# Nanobody variants against an SSCRP protein

The target is an SSCRP protein from leotiomyceta.

Target sequence: MKFFLALTSAILGAALAAPGQEMQKRQITEVTLFLYGAGDAGYSITVPTNGASIPIDNPLSVSRVSTVCGATCFLTGAQGSSVMVRCNQGADIGPPQPQVSAICFRN

Starting nanobody, numbered sequentially rather than by an antibody scheme: QVQLVESGGGSVQAGGSLRLSCAASGNTLFHYHVGWFRQAPGKEREGVAALLSALGRTYYADSVKGRFTVSLDNAKNTVYLQMNSLKPEDTALYYCAAREPFVPSPWSSVESYKYWGQGTQVTVSA

Co-folded model of the target and the binder:
């Protein structure tokens, strides 16, 4: 009677309720930004979600940006563009221009 | 990182329609190249359609243009392939695949896709 009650129930319950999904949400310390140029040109950068301003040293003219979920990001361009980027949305940059900094905040 | 599951396959008479679904988990498909591929018996796997939602771009094989439409439902993280005016030559096992953006390969290059579903069968009878 003792062996099947304590071992099987507790182990399965703990495994099913494991906080991995919540831990991943709380552990989003950086996000990937995708910066799209003309045609198939583009690049990605990794930005911390603590509000640090990250310089971008890529001369590609960028027309659109997207991000993964978990943060809100702001990008500043070399010709004065300023855009906010959220999960599952594209942010257009007009006119297309190189981006020079990004700042991201955890949601 | 991305897991893909196809559904919606089946049997239909020529001229009919089917809608395939590719549900994703692990990450959003919004910034991925998502492609539909098919493989008929005795043939190599070939590109059918692809989508890069972040740019609003779609790609189609010549053999399916005007008949097939690819789209993304962001809320469900699911890509669809609407297949209209089906022909017996459309009979195949259909796969959903995904790759990160900025890969310098054609949209139809099977080898460039990193994540694959298990496939769903489409059979079109005369």
């Amino acid at each position: 009677m003792k062996f099947f009650l304590a071992l099987t129930s507790a182990i399965l319950g703990a495994a099913l309720a494991a906080p991995g999904q919540e831990m991943q949400k709380r552990q989003i310390t950086e996000v990937t930004l995708f910066l799209y140029g003309a045609g198939d040109a583009g690049y990605s950068i990794t930005v911390p979600t603590n509000g640090a301003s990250i310089p971008i040293d890529n001369p590609l003219s960028v027309s659109r940006v997207s991000t993964v979920c978990g943060a809100t990001c702001f990008l500043t361009g070399a010709q004065g563009s300023s855009v906010m980027v959220r999960c599952n949305q594209g942010a257009d940059i007009g006119p297309p221009q190189p981006q020079v900094s990004a700042i991201c905040f955890r949601n | 990182q991305v897991q893909l599951v196809e559904s919606g396959g089946g049997s239909v008479q020529a001229g009919g329609s089917l809608r395939l679904s590719c549900a994703a988990s692990g990450n959003t498909l919004f910034h991925y190249h998502v492609g539909w591929f098919r493989q008929a018996p005795g043939k190599e796997r070939e590109g059918v359609a692809a989508l890069l939602s972040a740019l609003g771009r779609t790609y189609y094989a010549d053999s399916v243009k005007g008949r097939f439409t690819v789209s993304l439902d962001n809320a469900k993280n699911t890509v669809y392939l609407q297949m209209n005016s089906l022909k017996p030559e459309d009979t195949a096992l259909y796969y959903c695949a995904a790759r990160e953006p900025f890969v310098p390969s054609p949209w139809s290059s099977v080898e460039s896709y990193k994540y694959w579903g298990q496939g769903t069968q489409v059979t079109v009878s005369a």

Every structure and every effect on binding described here is a computational prediction, with no measurement behind it.

## 1. R57H

The starting design is the first incumbent, the best design so far and the one each variant is built on and compared with. Its R57, in CDR2, forms a salt bridge with target D40 and lies against G39, hydrogen bonding to that backbone. With R57H, predicted binding is essentially unchanged, and the arginine stays. The shorter, mostly neutral histidine holds no lasting contact with the target, so the salt bridge seems to contribute little in this design.

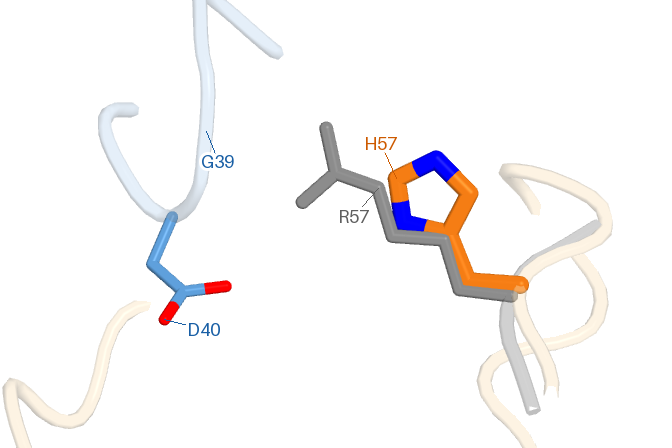
R57H beside target G39 and D40, with the old side chain in gray, the new one in orange and target residues in blue. Here and below, any dashes link polar atoms that lie close in one sampled model; the text follows the consensus of the predictions, so the two can differ.

## 2. L55I

Also in CDR2, L55 rests against target Y36 and R64. Moving the branch point with L55I leaves computed binding about level, so leucine is retained. Isoleucine keeps Y36 but loses R64, while binder Y59 picks up a hydrogen bond to target D40. Either aliphatic shape appears adequate beside the tyrosine ring.

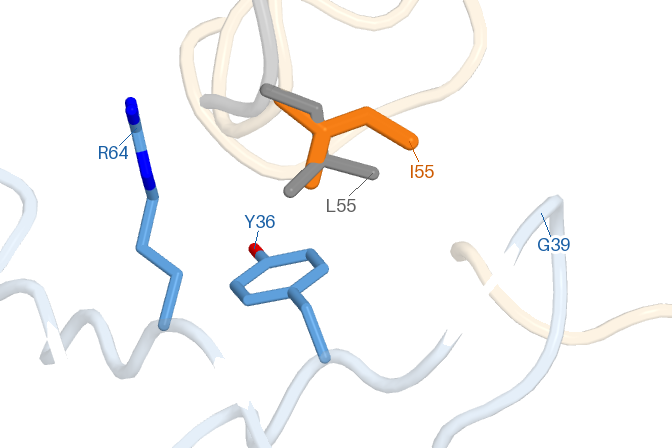
L55I with target Y36, G39 and R64.

## 3. F102A

The ring of F102, in CDR3, lies across target F34, Y36, A41, G42 and Y43. F102A is strongly disfavored by the calculation and is dropped. The variant cannot be placed on the target with any confidence. A methyl group covers little of this aromatic-rich strand surface, so the likely cause is the loss of a major hydrophobic anchor.

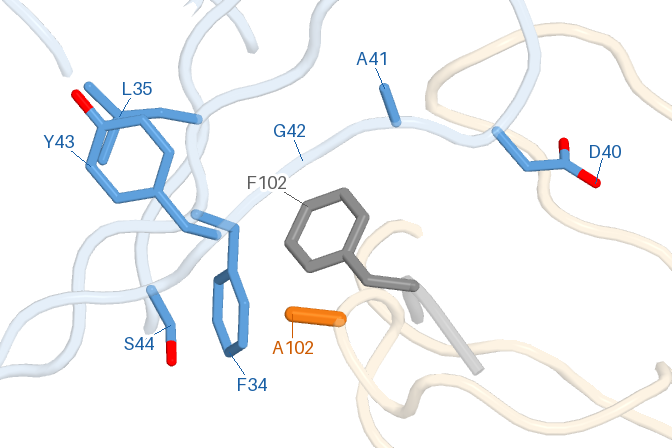
F102A with target F34, L35 and the stretch from D40 to S44.

## 4. F30K

In CDR1, F30 sits against target S66 and the loop formed by N88, Q89 and G90. Computed binding goes down with F30K, and the incumbent stands. No reliable pose emerges, so the lysine's contacts are unknown. Although these target residues are largely polar, none is acidic, and a charged amine may lose water here without finding a partner.

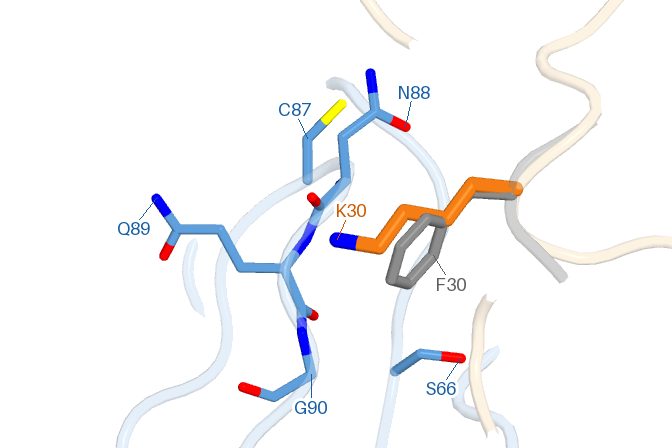
F30K laid onto the earlier design's pose, with target S66 and C87 to G90.

## 5. F102P

F102P puts proline in place of the CDR3 ring that spans target F34, Y36 and A41 to Y43. Predicted binding is sharply reduced, and phenylalanine stays. As with alanine, the binding mode becomes uncertain. Proline is nonpolar but has little reach, and it also constrains the backbone next to binder P101. The missing ring is the simplest explanation for both results.

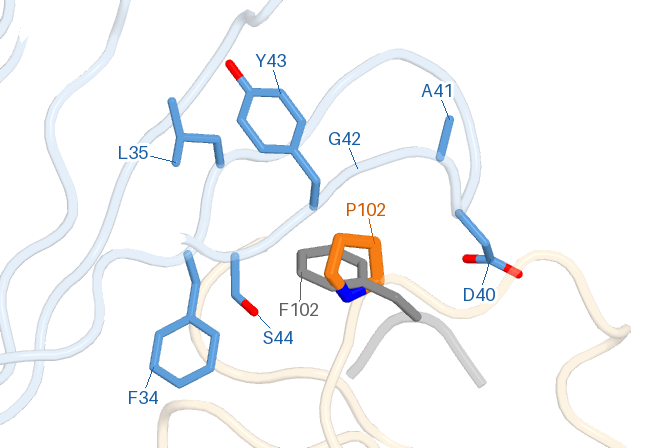
F102P with target F34, L35 and D40 to S44.

## 6. T28S

T28, in CDR1, hydrogen bonds to target N88, and T28S keeps its hydroxyl while removing the methyl group. Computed binding goes up, making this variant the incumbent. The serine itself only grazes N88, and the gains lie elsewhere: binder H31 now hydrogen bonds to N88, and binder P101 and F102 reach target Y36 and L35, respectively. Losing the branch may let CDR1 settle differently and seat the whole nanobody a little better.

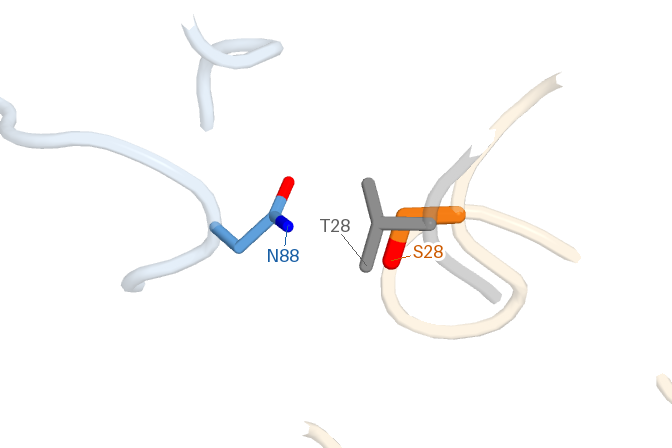
T28S next to target N88.

## 7. F30L

With S28 in place, binder F30 touches target S66, N88 and Q89. F30L swaps its ring for a smaller aliphatic group. The calculation disfavors the mutation, and it is not kept. Leucine holds N88 and Q89 but loses S66, and the nanobody shifts on the target, bringing binder R57 against G39 and binder Y59 into a hydrogen bond with D40. In this background, those CDR2-side gains apparently do not make up for the altered fit of CDR1.

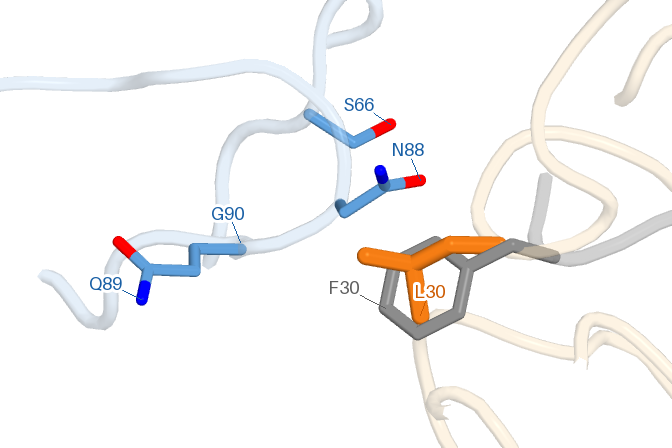
F30L with target S66, N88, Q89 and G90.

## 8. H31S

H31 of CDR1 lies against target F34, S66, T67 and V68, with hydrogen bonds to S66, N88 and the T67 backbone. H31S replaces its imidazole with a hydroxyl. Predicted binding is improved, and the new incumbent carries both S28 and S31.

Serine preserves the F34 contact and the bonds to S66 and the T67 backbone. Around it, binder N27 gains a hydrogen bond to the target's C69 backbone, F30 regains target G90 and R57 recovers its salt bridge with D40, although L55 loses R64. The small side chain probably supplies the useful polar interactions while letting CDR1 lie closer to the target.

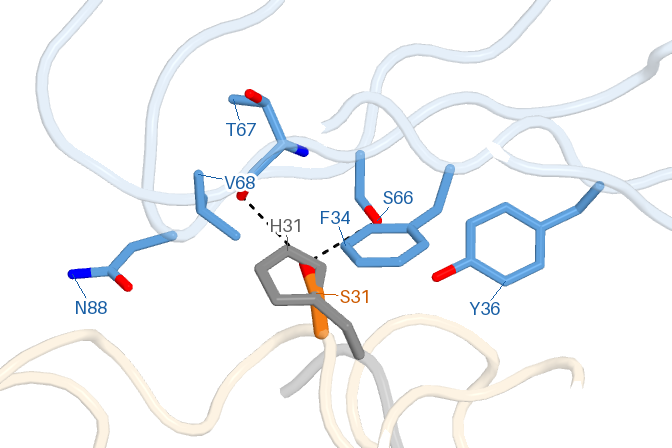
H31S among target F34, Y36, S66, T67, V68 and N88.

## 9. N27Y

Binder N27 now touches target V68 as well as hydrogen bonding to the C69 backbone. With N27Y, computed binding falls, so asparagine remains. The tyrosine finds no stable contact with the target. A short amide is well suited to pairing with exposed main chain, whereas tyrosine probably carries its hydroxyl too far out to do the same.

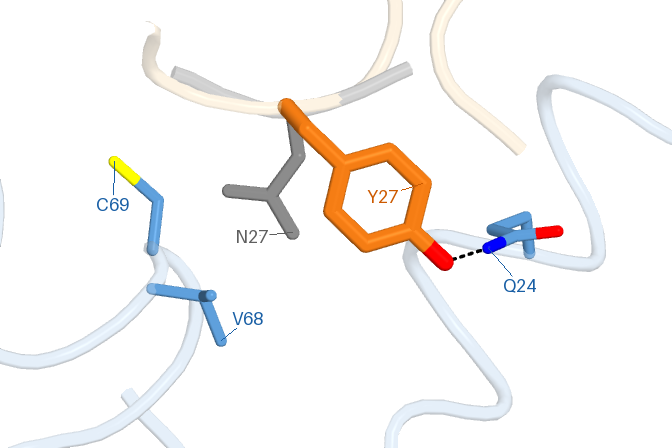
N27Y with target Q24, V68 and C69.

## 10. F30W

F30W enlarges the CDR1 ring that lies against target S66, N88, Q89 and G90. Predicted binding is reduced, and the incumbent is unchanged. Tryptophan touches the same residues as phenylalanine, so the contacts do not explain the loss. The extra bulk may simply be awkward to accommodate against this loop.

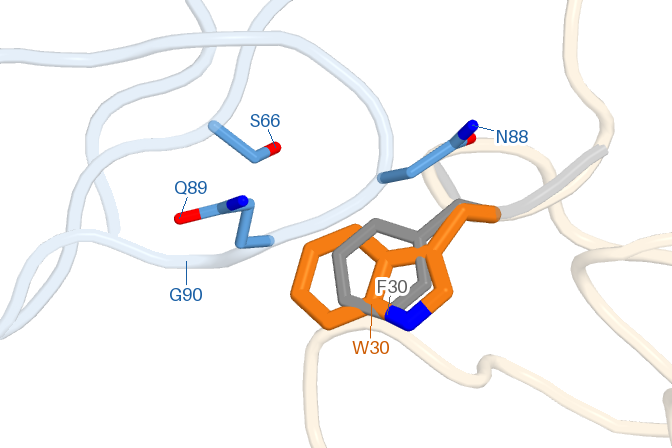
F30W with target S66 and N88 to G90, the old binder laid onto the new pose.

## 11. F30L

F30L is now made alongside S31, again replacing a ring that contacts target S66, N88 and Q89, and here G90 too. Computed binding goes up markedly, and the variant becomes the incumbent, with S28, L30 and S31.

Leucine touches only N88 and Q89, but its neighbors rearrange. Binder S28 gives up a hydrogen bond it had made to target N88 and settles against C87, bonding to that backbone. Framework residue N74 trades its contact with N88 for a hydrogen bond to the N88 backbone. The only sequence difference from variant 7, where predicted binding fell, is H31S, so the value of leucine depends on its neighbor. Plausibly, both side chains must shrink before the nanobody can reach the main chain of this target loop.

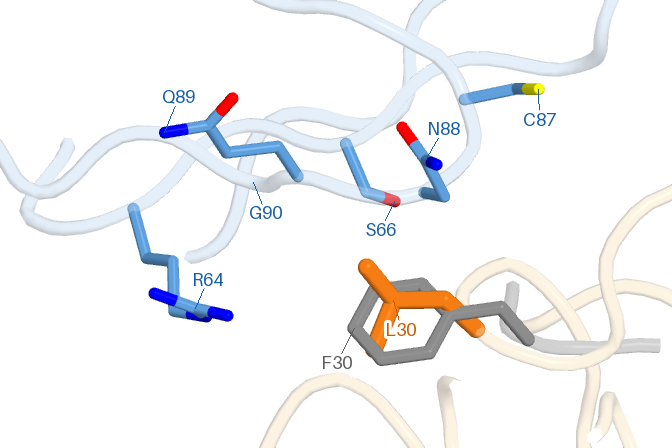
F30L with target R64, S66 and C87 to G90.

## 12. P101F

P101, in CDR3, sits against the rings of target F34 and Y36. P101F offers them an aromatic partner. Predicted binding drops steeply, and proline is kept. The variant has no trustworthy pose, so the cause can only be inferred: phenylalanine may be too large for the space, or the loop may need proline's rigidity to present binder F102.

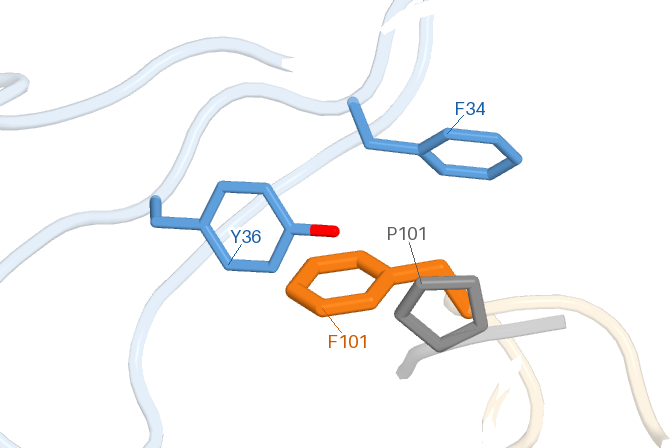
P101F laid onto the earlier design's pose, with target F34 and Y36.

## 13. F102P

F102P is tried with the remodeled CDR1, in a design where binder F102 covers target F34, L35, Y36, G42 and Y43. The calculation heavily disfavors it, leaving the incumbent in place. Once again the complex cannot be modeled with confidence. The gains in CDR1 evidently cannot stand in for the ring in CDR3.

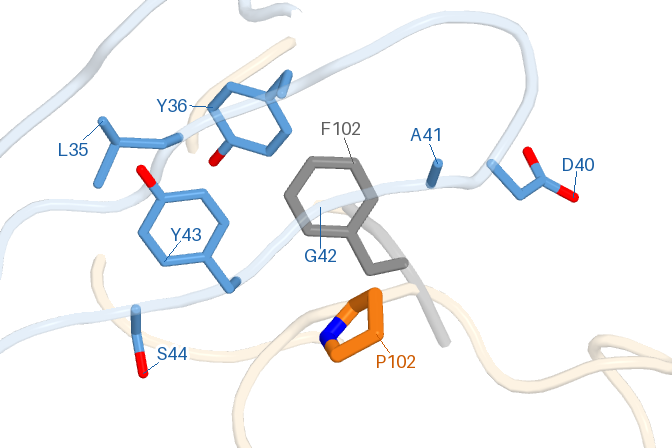
F102P with target L35, Y36 and D40 to S44.

## 14. N27Y

In the L30 background, binder N27 lies against both V68 and C69 of the target and still hydrogen bonds to the C69 backbone. N27Y lowers computed binding by a large margin and is discarded. Tyrosine merely brushes C69, and the hydrogen bond is gone. The penalty exceeds that in variant 9, perhaps because a more closely fitted CDR1 has less room to adjust.

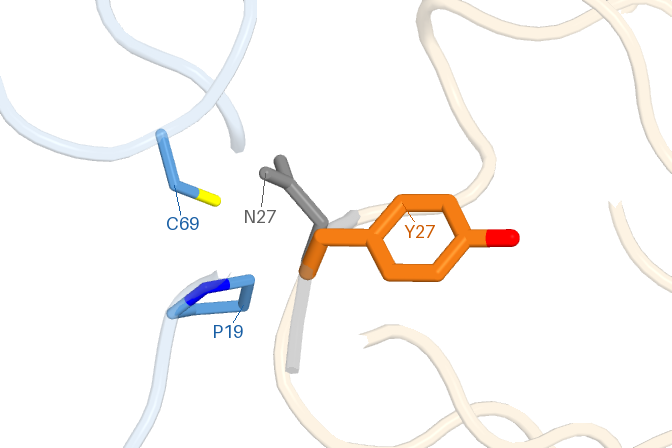
N27Y with target P19 and C69, the old binder laid onto the new pose.

## 15. S31M

Binder S31 touches target F34 and hydrogen bonds to S66 and the T67 backbone. S31M substitutes a long, nonpolar side chain. Predicted binding is greatly reduced, so serine stays. No dependable pose is found. Methionine might seem a good partner for F34, but it cannot reproduce the hydroxyl's hydrogen bonds and probably crowds the site.

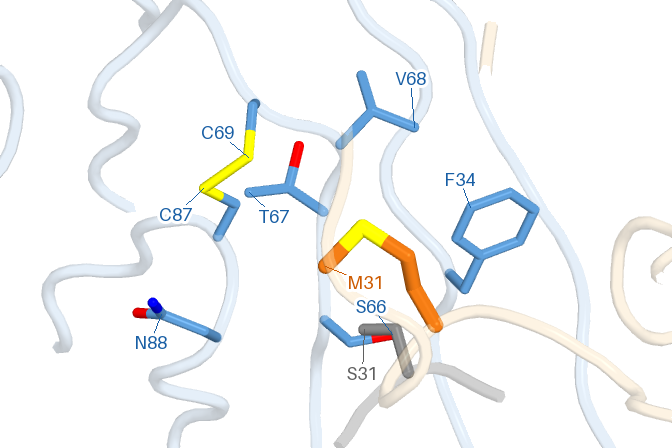
S31M with target F34, S66 to C69, C87 and N88.

## 16. S31N

S31N offers an amide in place of the hydroxyl that sits by target F34 and bonds to S66 and the T67 backbone. Computed binding goes down sharply, and the mutation is not adopted. Asparagine keeps all of those interactions and also leans on T67. Elsewhere, binder S28 regains a hydrogen bond to target N88, and binder E100 loses its contact with F34. These modest changes hardly account for so large a drop. Since histidine and methionine also fare worse than serine, size is the likely common factor.

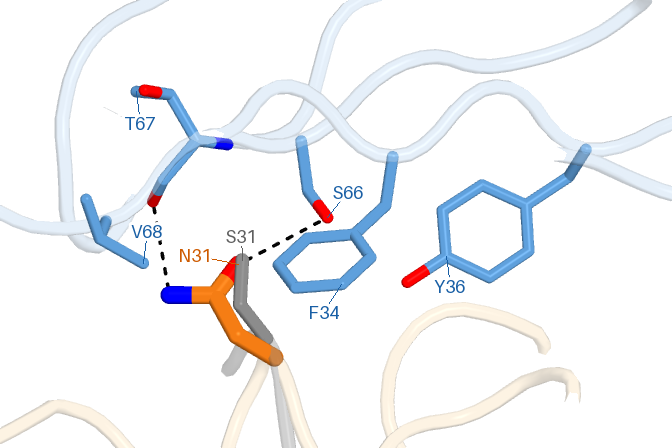
S31N with target F34, Y36, S66, T67 and V68.

## 17. L30N

Binder L30 rests against target N88 and Q89, and L30N gives it a polar side chain of similar size and shape. The variant is strongly disfavored by the calculation, and leucine remains. Asparagine makes only glancing contact with C87 and N88 and loses Q89. Despite their amide tips, the target residues seem to offer a surface better matched by a nonpolar group.

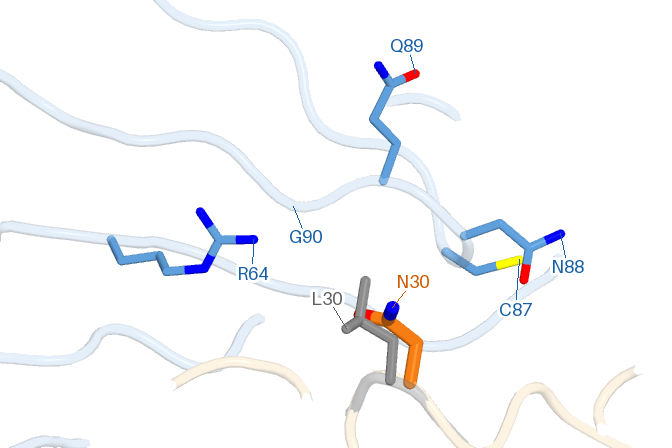
L30N with target R64 and C87 to G90.

## The final design and what the target wants

The best design overall is variant 11, which carries T28S, F30L and H31S, all in CDR1. Its predicted binding is far better than that of the starting nanobody, and its interface is modeled with confidence.

Final sequence: QVQLVESGGGSVQAGGSLRLSCAASGNSLLSYHVGWFRQAPGKEREGVAALLSALGRTYYADSVKGRFTVSLDNAKNTVYLQMNSLKPEDTALYYCAAREPFVPSPWSSVESYKYWGQGTQVTVSA

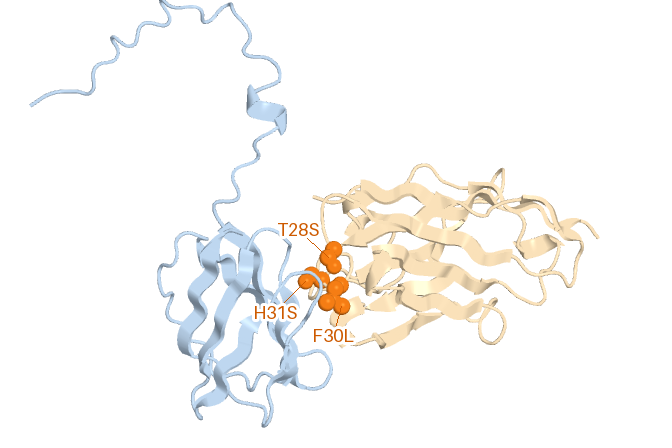
The final complex, with the target in pale blue, the binder in pale orange and the side chains that differ from the start as orange spheres.

The predictions favor an aromatic anchor in CDR3. Binder F102 covers the target strands at F34, L35, Y36, G42 and Y43, with the compact P101 beside it against F34 and Y36. Avoid alanine or proline at 102 and phenylalanine at 101.

In CDR1, they favor compact side chains that can reach the target's main chain: N27 for the C69 backbone, S28 for the C87 backbone, and S31 for S66 and the T67 backbone. Framework N74 adds a bond to the backbone of target N88. Tyrosine at 27 and the larger residues tried at 31 are disfavored, even those that can hydrogen bond.

Binder position 30 does best with a medium-sized nonpolar side chain against target N88 and Q89, while lysine, asparagine and tryptophan all reduce predicted binding. Positions 30 and 31 should be chosen together, since leucine is favored over phenylalanine beside S31 but not beside H31.

CDR2 looks more tolerant, although it was varied only in the starting design. There, L55I beside target Y36 and the loss of the R57 salt bridge to target D40 each leave computed binding about the same.